# Fitting a Small Helical Binder to a Greasy, Charge-Fringed Site on ScpB

The target was ScpB from a Parcubacteria bacterium, a partner of the SMC complex that helps organize bacterial chromosomes. The site posed a mixed chemical problem. Its middle was greasy, built from leucine, isoleucine, alanine and tyrosine side chains on several helices, while lysines, arginines and glutamates crowded its edges. A binder had to cover the greasy part with matching side chains and meet the charges with opposite ones.

Every structure and every verdict below was computed; nothing was measured at the bench.

Target: MNLEQKIEALLFYKNEPIEIKKLSKILNTDEKEIKEALIKLNNSLENRGLCLVMTEKEAGLATAPAMSNLIEQIAKDEMSKEIGKAGLETLAIILYNGPISRREIDYIRGVNSTFILRNLSVRGLVEKEPDPKDQRIFQYKGSLSLLAHLGLKKVEELPEYEILANKISEITKEEINEETD

Starting binder, 64 residues: QRFFNSPREFLAMAFYAIAERAKERGYDDLYEEFLDVFVRRFPDLLGMSEEELKRRVEEALREQ

Here is the predicted structure of the unmutated complex.
């Protein structure tokens, strides 16, 4: 495989922008040759459904701009199917145990919550904030708008708040114990 | 007919969703607690099939 083909495969596999310096190291090829290969790759993608996106430091694959409206519509349709049950179970976790991190939510749910948390945030149902004890970690809580919609002044007014919050909290305590063992 | 614009129905659907997840994950105590609250607080929804309830949950989130 030539250099352009290797770069195309790596950009597809990562599915996110890759630093040109990192491509240089992975492929054992200097940055000038990587940039030249990216130009060749970009030309080969002309008039196709994919395009190359570049900055001074990074490169990645994206859908072609002409496809933006169609891709956006498809993504909205697919997100609607997953927001139903996934969104509501995630909201219950956040309402009863917020502020809570994505890692803890993932542990309780048994699936990745990145997508659903973004959707809940865009809808204004949850808020993301840094953990005061470790600002590298983000936590989620129910938004003021969500509480107002539910007719609550505070989360403690939720049905059986203490019992249900403790039950959920017990699950994440098991994760912590497993890691310290 | 609109079934999901009330805060009460929204909360009921959230309780159903987390109870089902808890059952799938083997969190039996959590499942039973949420189910007990659902039965006590939302008895008018007890005749609804599981599939119909799941459909309404998905529909309600799309409407928001």
């Amino acid at each position: 495989m030539n250099l352009e083909q290797k770069i195309e495969a790596l950009l597809f596999y990562k599915n996110e922008p890759i630093e040109i310096k990192k491509l240089s190291k992975i492929l054992n090829t200097d940055e000038k040759e990587i940039k030249e290969a990216l130009i060749k790759l970009n030309n080969s993608l002309e008039n196709r459904g994919l395009c190359l996106v570049m900055t001074e430091k990074e490169a990645g694959l994206a859908t072609a701009p002409a496809m933006s409206n169609l891709i956006e519509q498809i993504a909205k349709d697919e997100m609607s199917k997953e927001i139903g049950k996934a969104g509501l179970e995630t909201l219950a976790i956040i309402l009863y145990n917020g502020p809570i991190s994505r890692r803890e939510i993932d542990y309780i749910r048994g699936v990745n919550s990145t997508f659903i948390l973004r959707n809940l945030s865009v809808r204004g149902l949850v808020e993301k904030e840094p953990d005061p004890k470790d600002q590298r970690i983000f936590q989620y809580k129910g938004s003021l708008s969500l509480l107002a919609h539910l007719g609550l002044k505070k989360v403690e007014e939720l049905p059986e708040y203490e019992i249900l919050a403790n039950k959920i909290s017990e699950i994440t305590k098991e994760e912590i114990n497993e890691e310290t063992d | 007919q609109r079934f999901f614009n009330s805060p009460r129905e929204f909360l009921a659907m959230a309780f159903y969703a987390i109870a089902e997840r808890a059952k799938e994950r083997g969190y039996d105590d959590l499942y039973e607690e949420f189910l007990d609250v659902f039965v006590r607080r939302f008895p008018d929804l007890l005749g609804m099939s599981e599939e119909e309830l799941k459909r309404r949950v998905e529909e309600a989130l799309r409407e928001q």

The binder was a bundle of three helices, with helix 1 supplying most of the contacts. Each round altered the parent, the best design so far.

## Round 1: E20I/E58Q

Glu20, on helix 1, packed against the target's Lys85 and formed a salt bridge with it. Glu58, on helix 3, only came near the target's Lys81. Relative to the parent, E20I/E58Q was predicted to make a poorer binder of the target. Ile20 still packed on Lys85, but without a charge to pair with it, and Gln58 held no lasting contact. The lost salt bridge probably contributed, though the two mutations were not separated. The parent stayed.

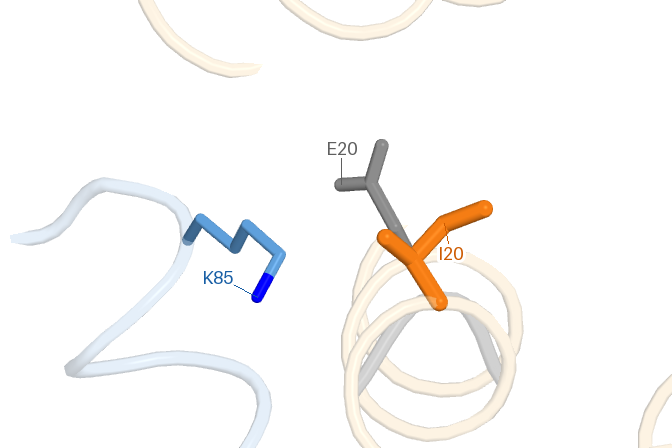
Close-up of E20I beside the target's Lys85, with the old side chain gray, the new one orange and the target blue. The close-ups each come from a single predicted structure, whose polar contacts are dashed; the text follows the consensus of the predictions, so the two can differ.

## Round 2: L30E/E33Y/V57N

Leu30, on helix 2, packed on the target's Lys167 and Ile168. Glu33, one turn further on, lay against Ile163 and Leu164, and Val57 on helix 3 touched Gly84 and Leu88. In silico, L30E/E33Y/V57N was expected to lower affinity for the target by a large margin. The model gave no trustworthy placement, so the new contacts could not be read. One likely problem was the charge that L30E set against Ile168, but three mutations came together. The parent was kept.

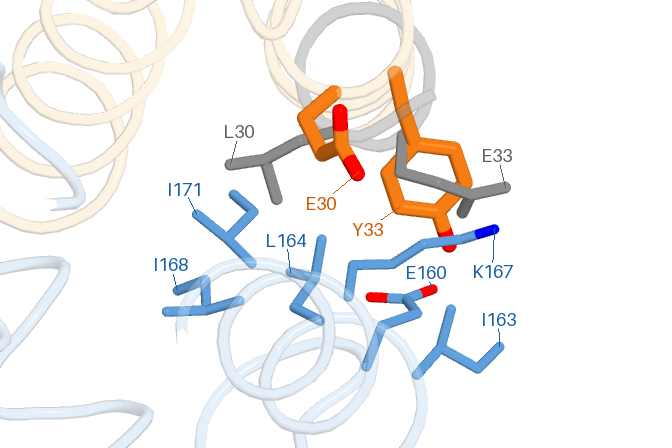
Close-up of L30E and E33Y, laid onto the earlier design's pose, with the target's Glu160, Ile163, Leu164, Lys167, Ile168 and Ile171.

## Round 3: L30K

This round changed Leu30 alone, with the same contacts to the target's Lys167 and Ile168 at stake. L30K on the target: probable impairment, and a large one. Again the model settled on no reliable pose. Lysine brought a positive charge toward Lys167 and gave up a greasy side chain beside Ile168, either of which could explain the drop. Here no companion mutation shared the blame. The parent was unchanged.

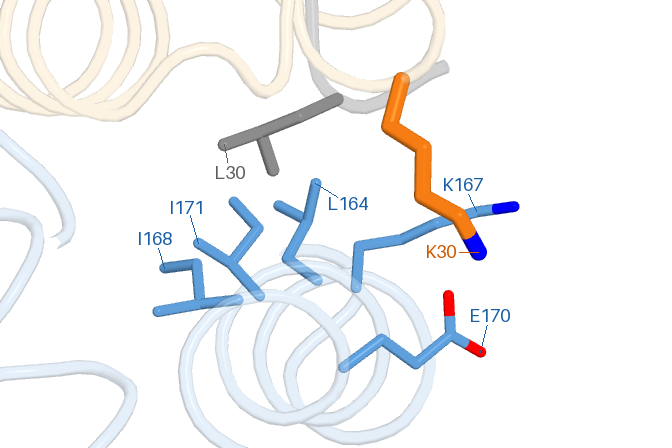
Close-up of L30K, laid onto the earlier design's pose, with the target's Leu164, Lys167, Ile168, Glu170 and Ile171.

## Round 4: A14I

Ala14, on helix 1, sat close to the target's Leu88 and Ala92 without really engaging them. The binder with A14I was predicted to bind the target more avidly than the parent. Ile14 packed on Ala92 and Leu150, and the binder's Phe10 picked up His149. The salt bridge from Glu20 to Lys85 disappeared, so that pairing was not indispensable. The larger greasy side chain probably helped by covering more of a greasy surface. A14I became the new parent.

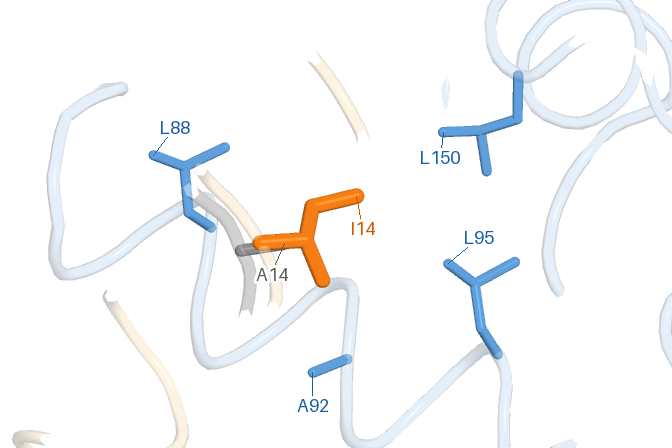
Close-up of A14I with the target's Leu88, Ala92, Leu95 and Leu150.

## Round 5: F15M/R25A/F34L

Phe15, on helix 1, packed on the target's Tyr96, Pro159 and Leu164. Phe34, on helix 2, covered Tyr96, Leu164 and Ile168. Arg25, near the end of helix 1, used its side chain to hydrogen-bond to the backbone of Tyr107 and Ile108, and packed on Arg109 and Gly110. Relative to the parent, F15M/R25A/F34L was predicted to make a far poorer binder of the target. No dependable pose emerged. Alanine cannot make arginine's side-chain hydrogen bonds, a plausible part of the loss, but the mutations were not tested apart. The parent stood.

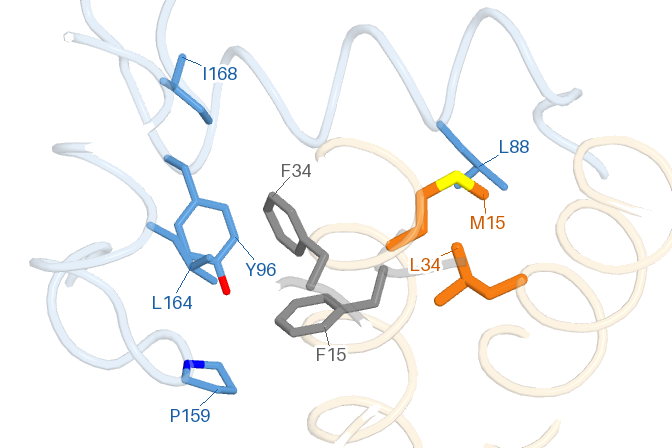
Close-up of F15M and F34L with the target's Leu88, Tyr96, Pro159, Leu164 and Ile168.

## Round 6: R2T/R25S

Arg25 changed again, losing the same hydrogen bonds and packing, this time alongside Arg2, a loop residue with no lasting contact. In silico, R2T/R25S was expected to lower affinity for the target by a large margin. Ser25 made no stable contact, and the whole binder shifted. Phe3 left His149, Ile14 left Leu150 and Ala17 left Lys85, while Leu61 gained Lys85. Since Arg2 had touched little, the short serine at position 25 was the likelier culprit. The parent remained.

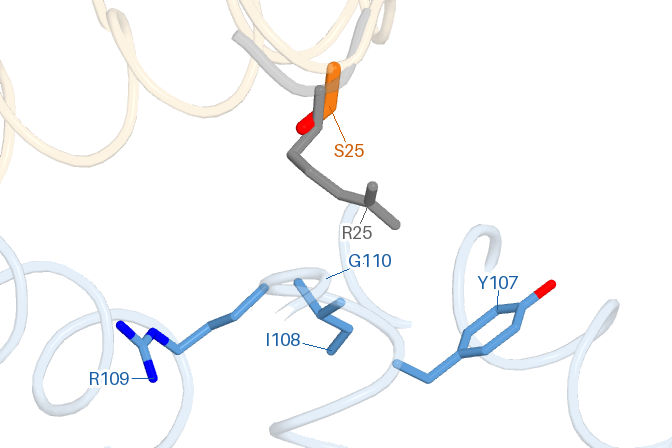
Close-up of R25S with the target's Tyr107, Ile108, Arg109 and Gly110.

## Round 7: F4Y

Phe4, in the loop before helix 1, had no lasting contact with the target. F4Y on the target: probable wash. Tyr4 made no lasting contact either, although Phe10 gained Ile83. The added hydroxyl probably mattered little where nothing was being touched. The parent was retained.

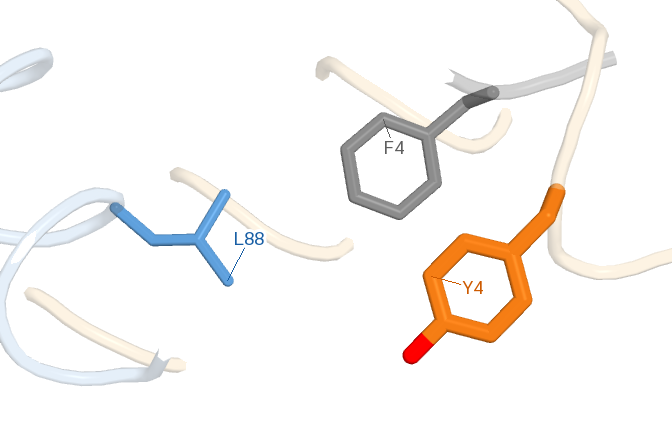
Close-up of F4Y with the target's Leu88.

## Round 8: E50R

Glu50, at the start of helix 3, packed on the target's Lys85. The binder with E50R was predicted to bind the target about as avidly as the parent. Arg50 made no lasting contact, and Phe10 gained Ile83. Reversing the charge next to a lysine might have been expected to hurt, so this contact was probably a minor one. The parent did not change.

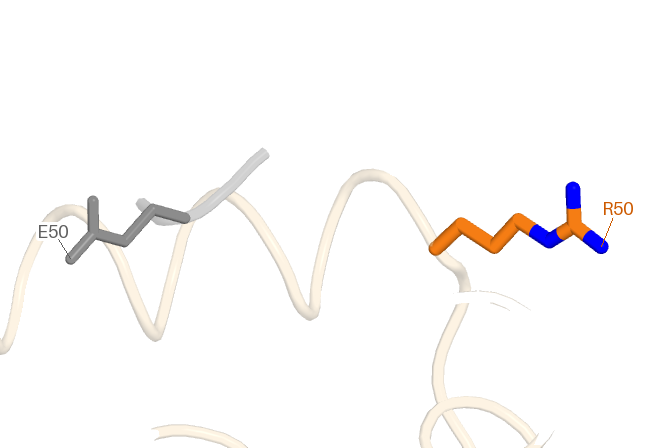
Close-up of E50R, with the old binder laid onto the new pose and no target residue near enough to be drawn.

## Round 9: F3Q/F15L/V37R

Phe3, in the first loop, packed on the target's His149. Phe15 covered Tyr96, Pro159 and Leu164, and Val37, on helix 2, lay against Pro159 and Glu160. Relative to the parent, F3Q/F15L/V37R was predicted to make a far poorer binder of the target. The model offered no pose worth reading. Two aromatic side chains had been lost at once, which may have cost greasy contact, but the share of each mutation is unknown. The parent was kept.

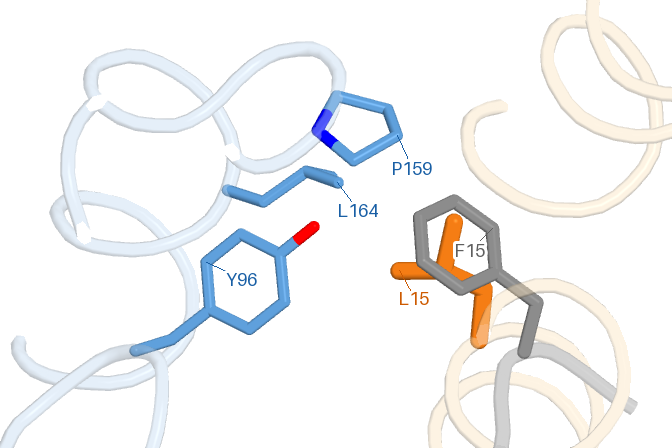
Close-up of F15L with the target's Tyr96, Pro159 and Leu164.

## Round 10: F10Y/F34V

Phe10, on helix 1, packed on the target's Leu88, Leu91, Leu146, His149 and Leu150. Phe34 covered Tyr96, Leu164 and Ile168. In silico, F10Y/F34V was expected to lower affinity for the target. Tyr10 kept most of its neighbors and added Met79, but lost Leu91. Val34 merely came near Leu164. Glu20 regained its salt bridge with Lys85, which did not rescue the design. Valine's smaller size is a reasonable suspect, though F10Y may have contributed. The parent stayed in place.

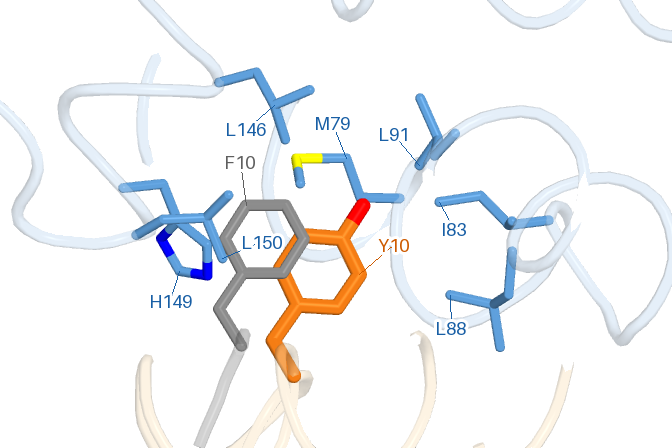
Close-up of F10Y with the target's Met79, Ile83, Leu88, Leu91, Leu146, His149 and Leu150.

## Round 11: M13E/I18M/E33A

Met13, on helix 1, packed on the target's Leu88, and Ile18, on the same helix, on Glu89, Ala92 and Ile93. Glu33, on helix 2, lay against Ile163, Leu164 and Lys167. M13E/I18M/E33A on the target: probable improvement. Glu13 still packed on Leu88, Met18 kept Ala92 and Ile93, and Ala33 kept only Lys167. Elsewhere, Pro7 gained His149, Ile14 gained Leu91 and Phe3 lost His149. These contacts do not explain the gain, nor show which mutation brought it. The triple mutant became the new parent.

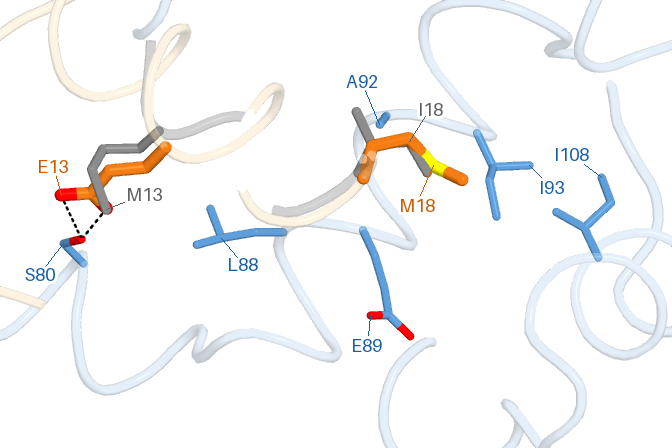
Close-up of M13E and I18M with the target's Ser80, Leu88, Glu89, Ala92, Ile93 and Ile108.

## Round 12: A17K/R25H/R40F

Ala17, on helix 1, packed on the target's Leu88 and Glu89. Arg25 held the backbone of Tyr107 and Ile108, and Arg40, on helix 2, formed a salt bridge with Glu160. The binder with A17K/R25H/R40F was predicted to bind the target far less avidly than the parent. No pose could be trusted. Phenylalanine cannot form a salt bridge with Glu160, so R40F probably had a cost, but so might the other two. The parent was unchanged.

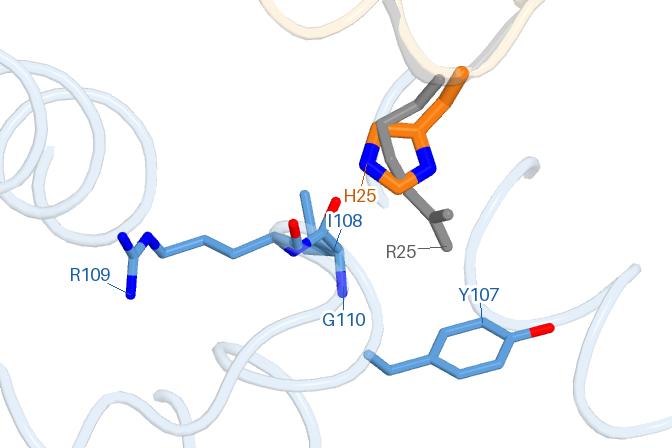
Close-up of R25H with the target's Tyr107, Ile108, Arg109 and Gly110.

## Round 13: R2N

Arg2, in the first loop, only skirted the target's Lys81. Relative to the parent, R2N was predicted to make an equivalent binder of the target. Asn2 held no lasting contact, and Arg41 no longer packed on Pro159. Arg2 had little to lose, which fits the flat result. The parent stood.

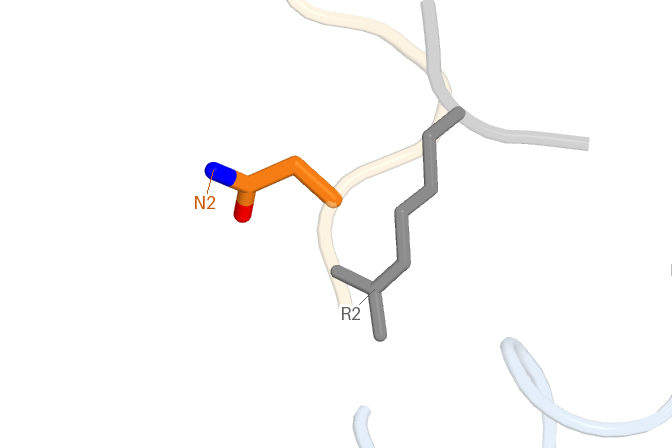
Close-up of R2N, with the old binder laid onto the new pose and no target residue near enough to be drawn.

## Round 14: E20L/V37K

Glu20 packed on the target's Lys85, and Val37 on Glu160. In silico, E20L/V37K was expected to lower affinity for the target by a large margin. The pose was too uncertain to interpret. Leu20 removed a negative charge beside Lys85, a possible cost, but the effect of Lys37 cannot be separated from it. The parent remained.

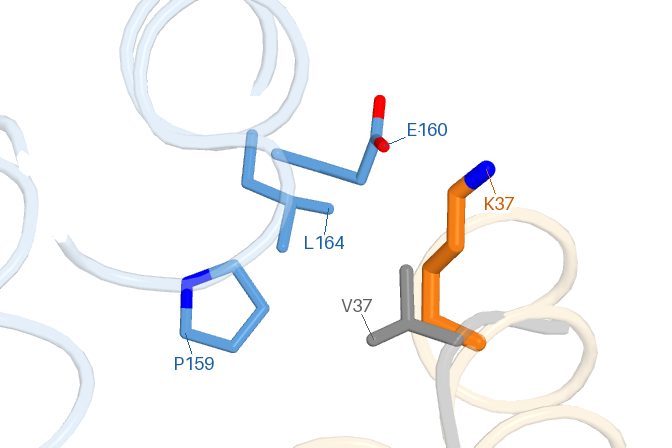
Close-up of V37K with the target's Pro159, Glu160 and Leu164.

## Round 15: F4Y

F4Y returned, now on a different parent, and Phe4 again had no lasting contact. F4Y on the target: probable wash. Tyr4 touched nothing for long, while the binder's Asp29 gained Lys167. As before, the hydroxyl probably had little to act on. The parent was retained.

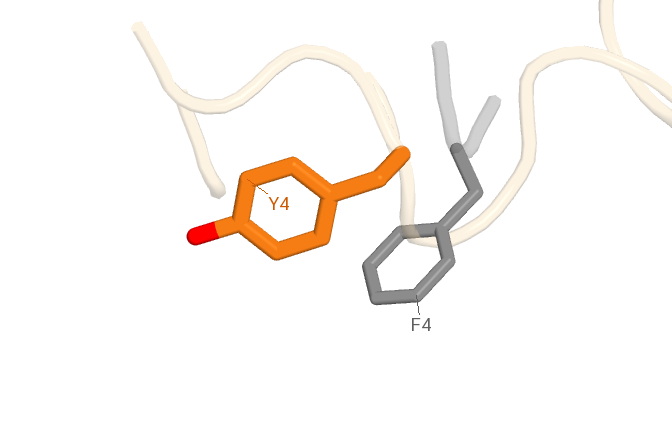
Close-up of F4Y, with the old binder laid onto the new pose and no target residue near enough to be drawn.

## Round 16: F4Y/P43K

Here F4Y was joined by P43K, at the end of helix 2. Neither Phe4 nor Pro43 had a lasting contact with the target. The binder with F4Y/P43K was predicted to bind the target more avidly than the parent. Tyr4 now packed on Leu88, Lys43 touched nothing, and Pro7 lost His149. F4Y alone had made no difference to this same parent, so the gain seems to have needed P43K, alone or in the pair. The contacts do not show how. The double mutant became the new parent.

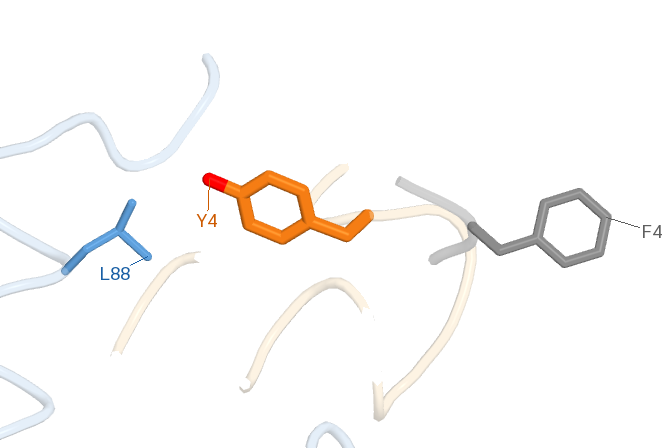
Close-up of F4Y, with the old binder laid onto the new pose, and the target's Leu88.

## Round 17: R2N/F15M

Arg2 merely approached the target's Ser80, while Phe15 packed on Tyr96, Pro159 and Leu164. Relative to the parent, R2N/F15M was predicted to make an equivalent binder of the target. Asn2 made no lasting contact and Met15 kept only Tyr96, but Ile14 gained Leu95 and Val37 gained Leu164. Methionine is also greasy, and those new contacts may have offset the loss. The parent was kept.

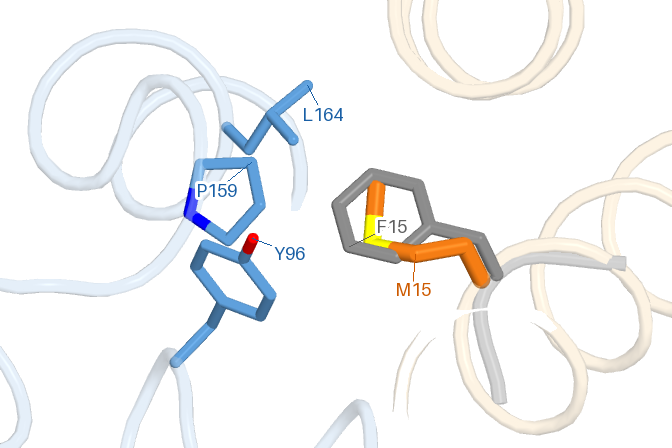
Close-up of F15M with the target's Tyr96, Pro159 and Leu164.

## The best design

The best design was the parent set in Round 16. It carried F4Y, M13E, A14I, I18M, E33A and P43K, and was predicted to bind far better than the starting binder, with a confidently modelled interface.

Final binder: QRFYNSPREFLAEIFYAMAERAKERGYDDLYEAFLDVFVRRFKDLLGMSEEELKRRVEEALREQ

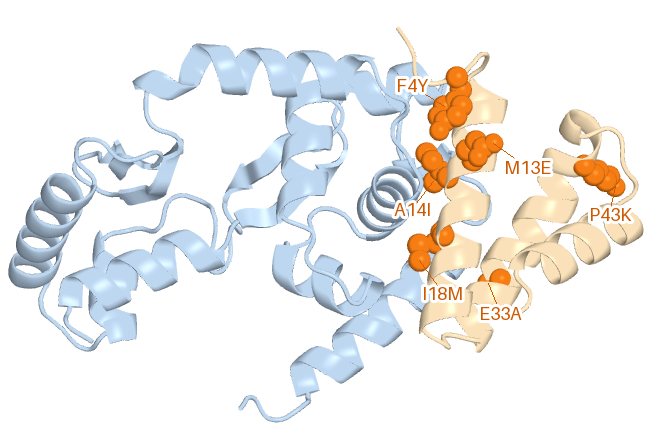
The whole final complex, with the target pale blue, the binder pale orange and the side chains that differ from the start shown as orange spheres.

## What this target wants from a binder

The predictions favor a greasy face on helix 1. Phe10 and Ile14 cover the target's leucine-rich patch around Leu88, Leu91 and Leu150, and A14I, tested alone, supports a larger greasy side chain at position 14. Position 15 also faces greasy residues; methionine was tolerated there in one pairing, while the other losses at that position came in mixed company.

On helix 2, position 30 calls for a greasy side chain such as leucine. Lysine alone was predicted to be very costly there, and glutamate fared badly in company. Phe34 looks worth keeping, since leucine and valine both appeared in weakened designs, though never alone.

At the rim, Arg25 is the residue to protect. Alanine, serine and histidine all accompanied large predicted losses, with serine the clearest case. Keeping Arg40 opposite the target's Glu160 and an acid at position 20 near Lys85 is sensible, but less firmly supported: the Glu20 salt bridge came and went without deciding the outcome. Basic replacements for Val37 appeared only in failing combinations, so they are best avoided despite the nearby Glu160.

Positions 2, 4 and 50 look permissive for the changes tried. The gains that came with M13E/I18M/E33A and with P43K remain unexplained, and are better treated as leads to test one at a time than as rules.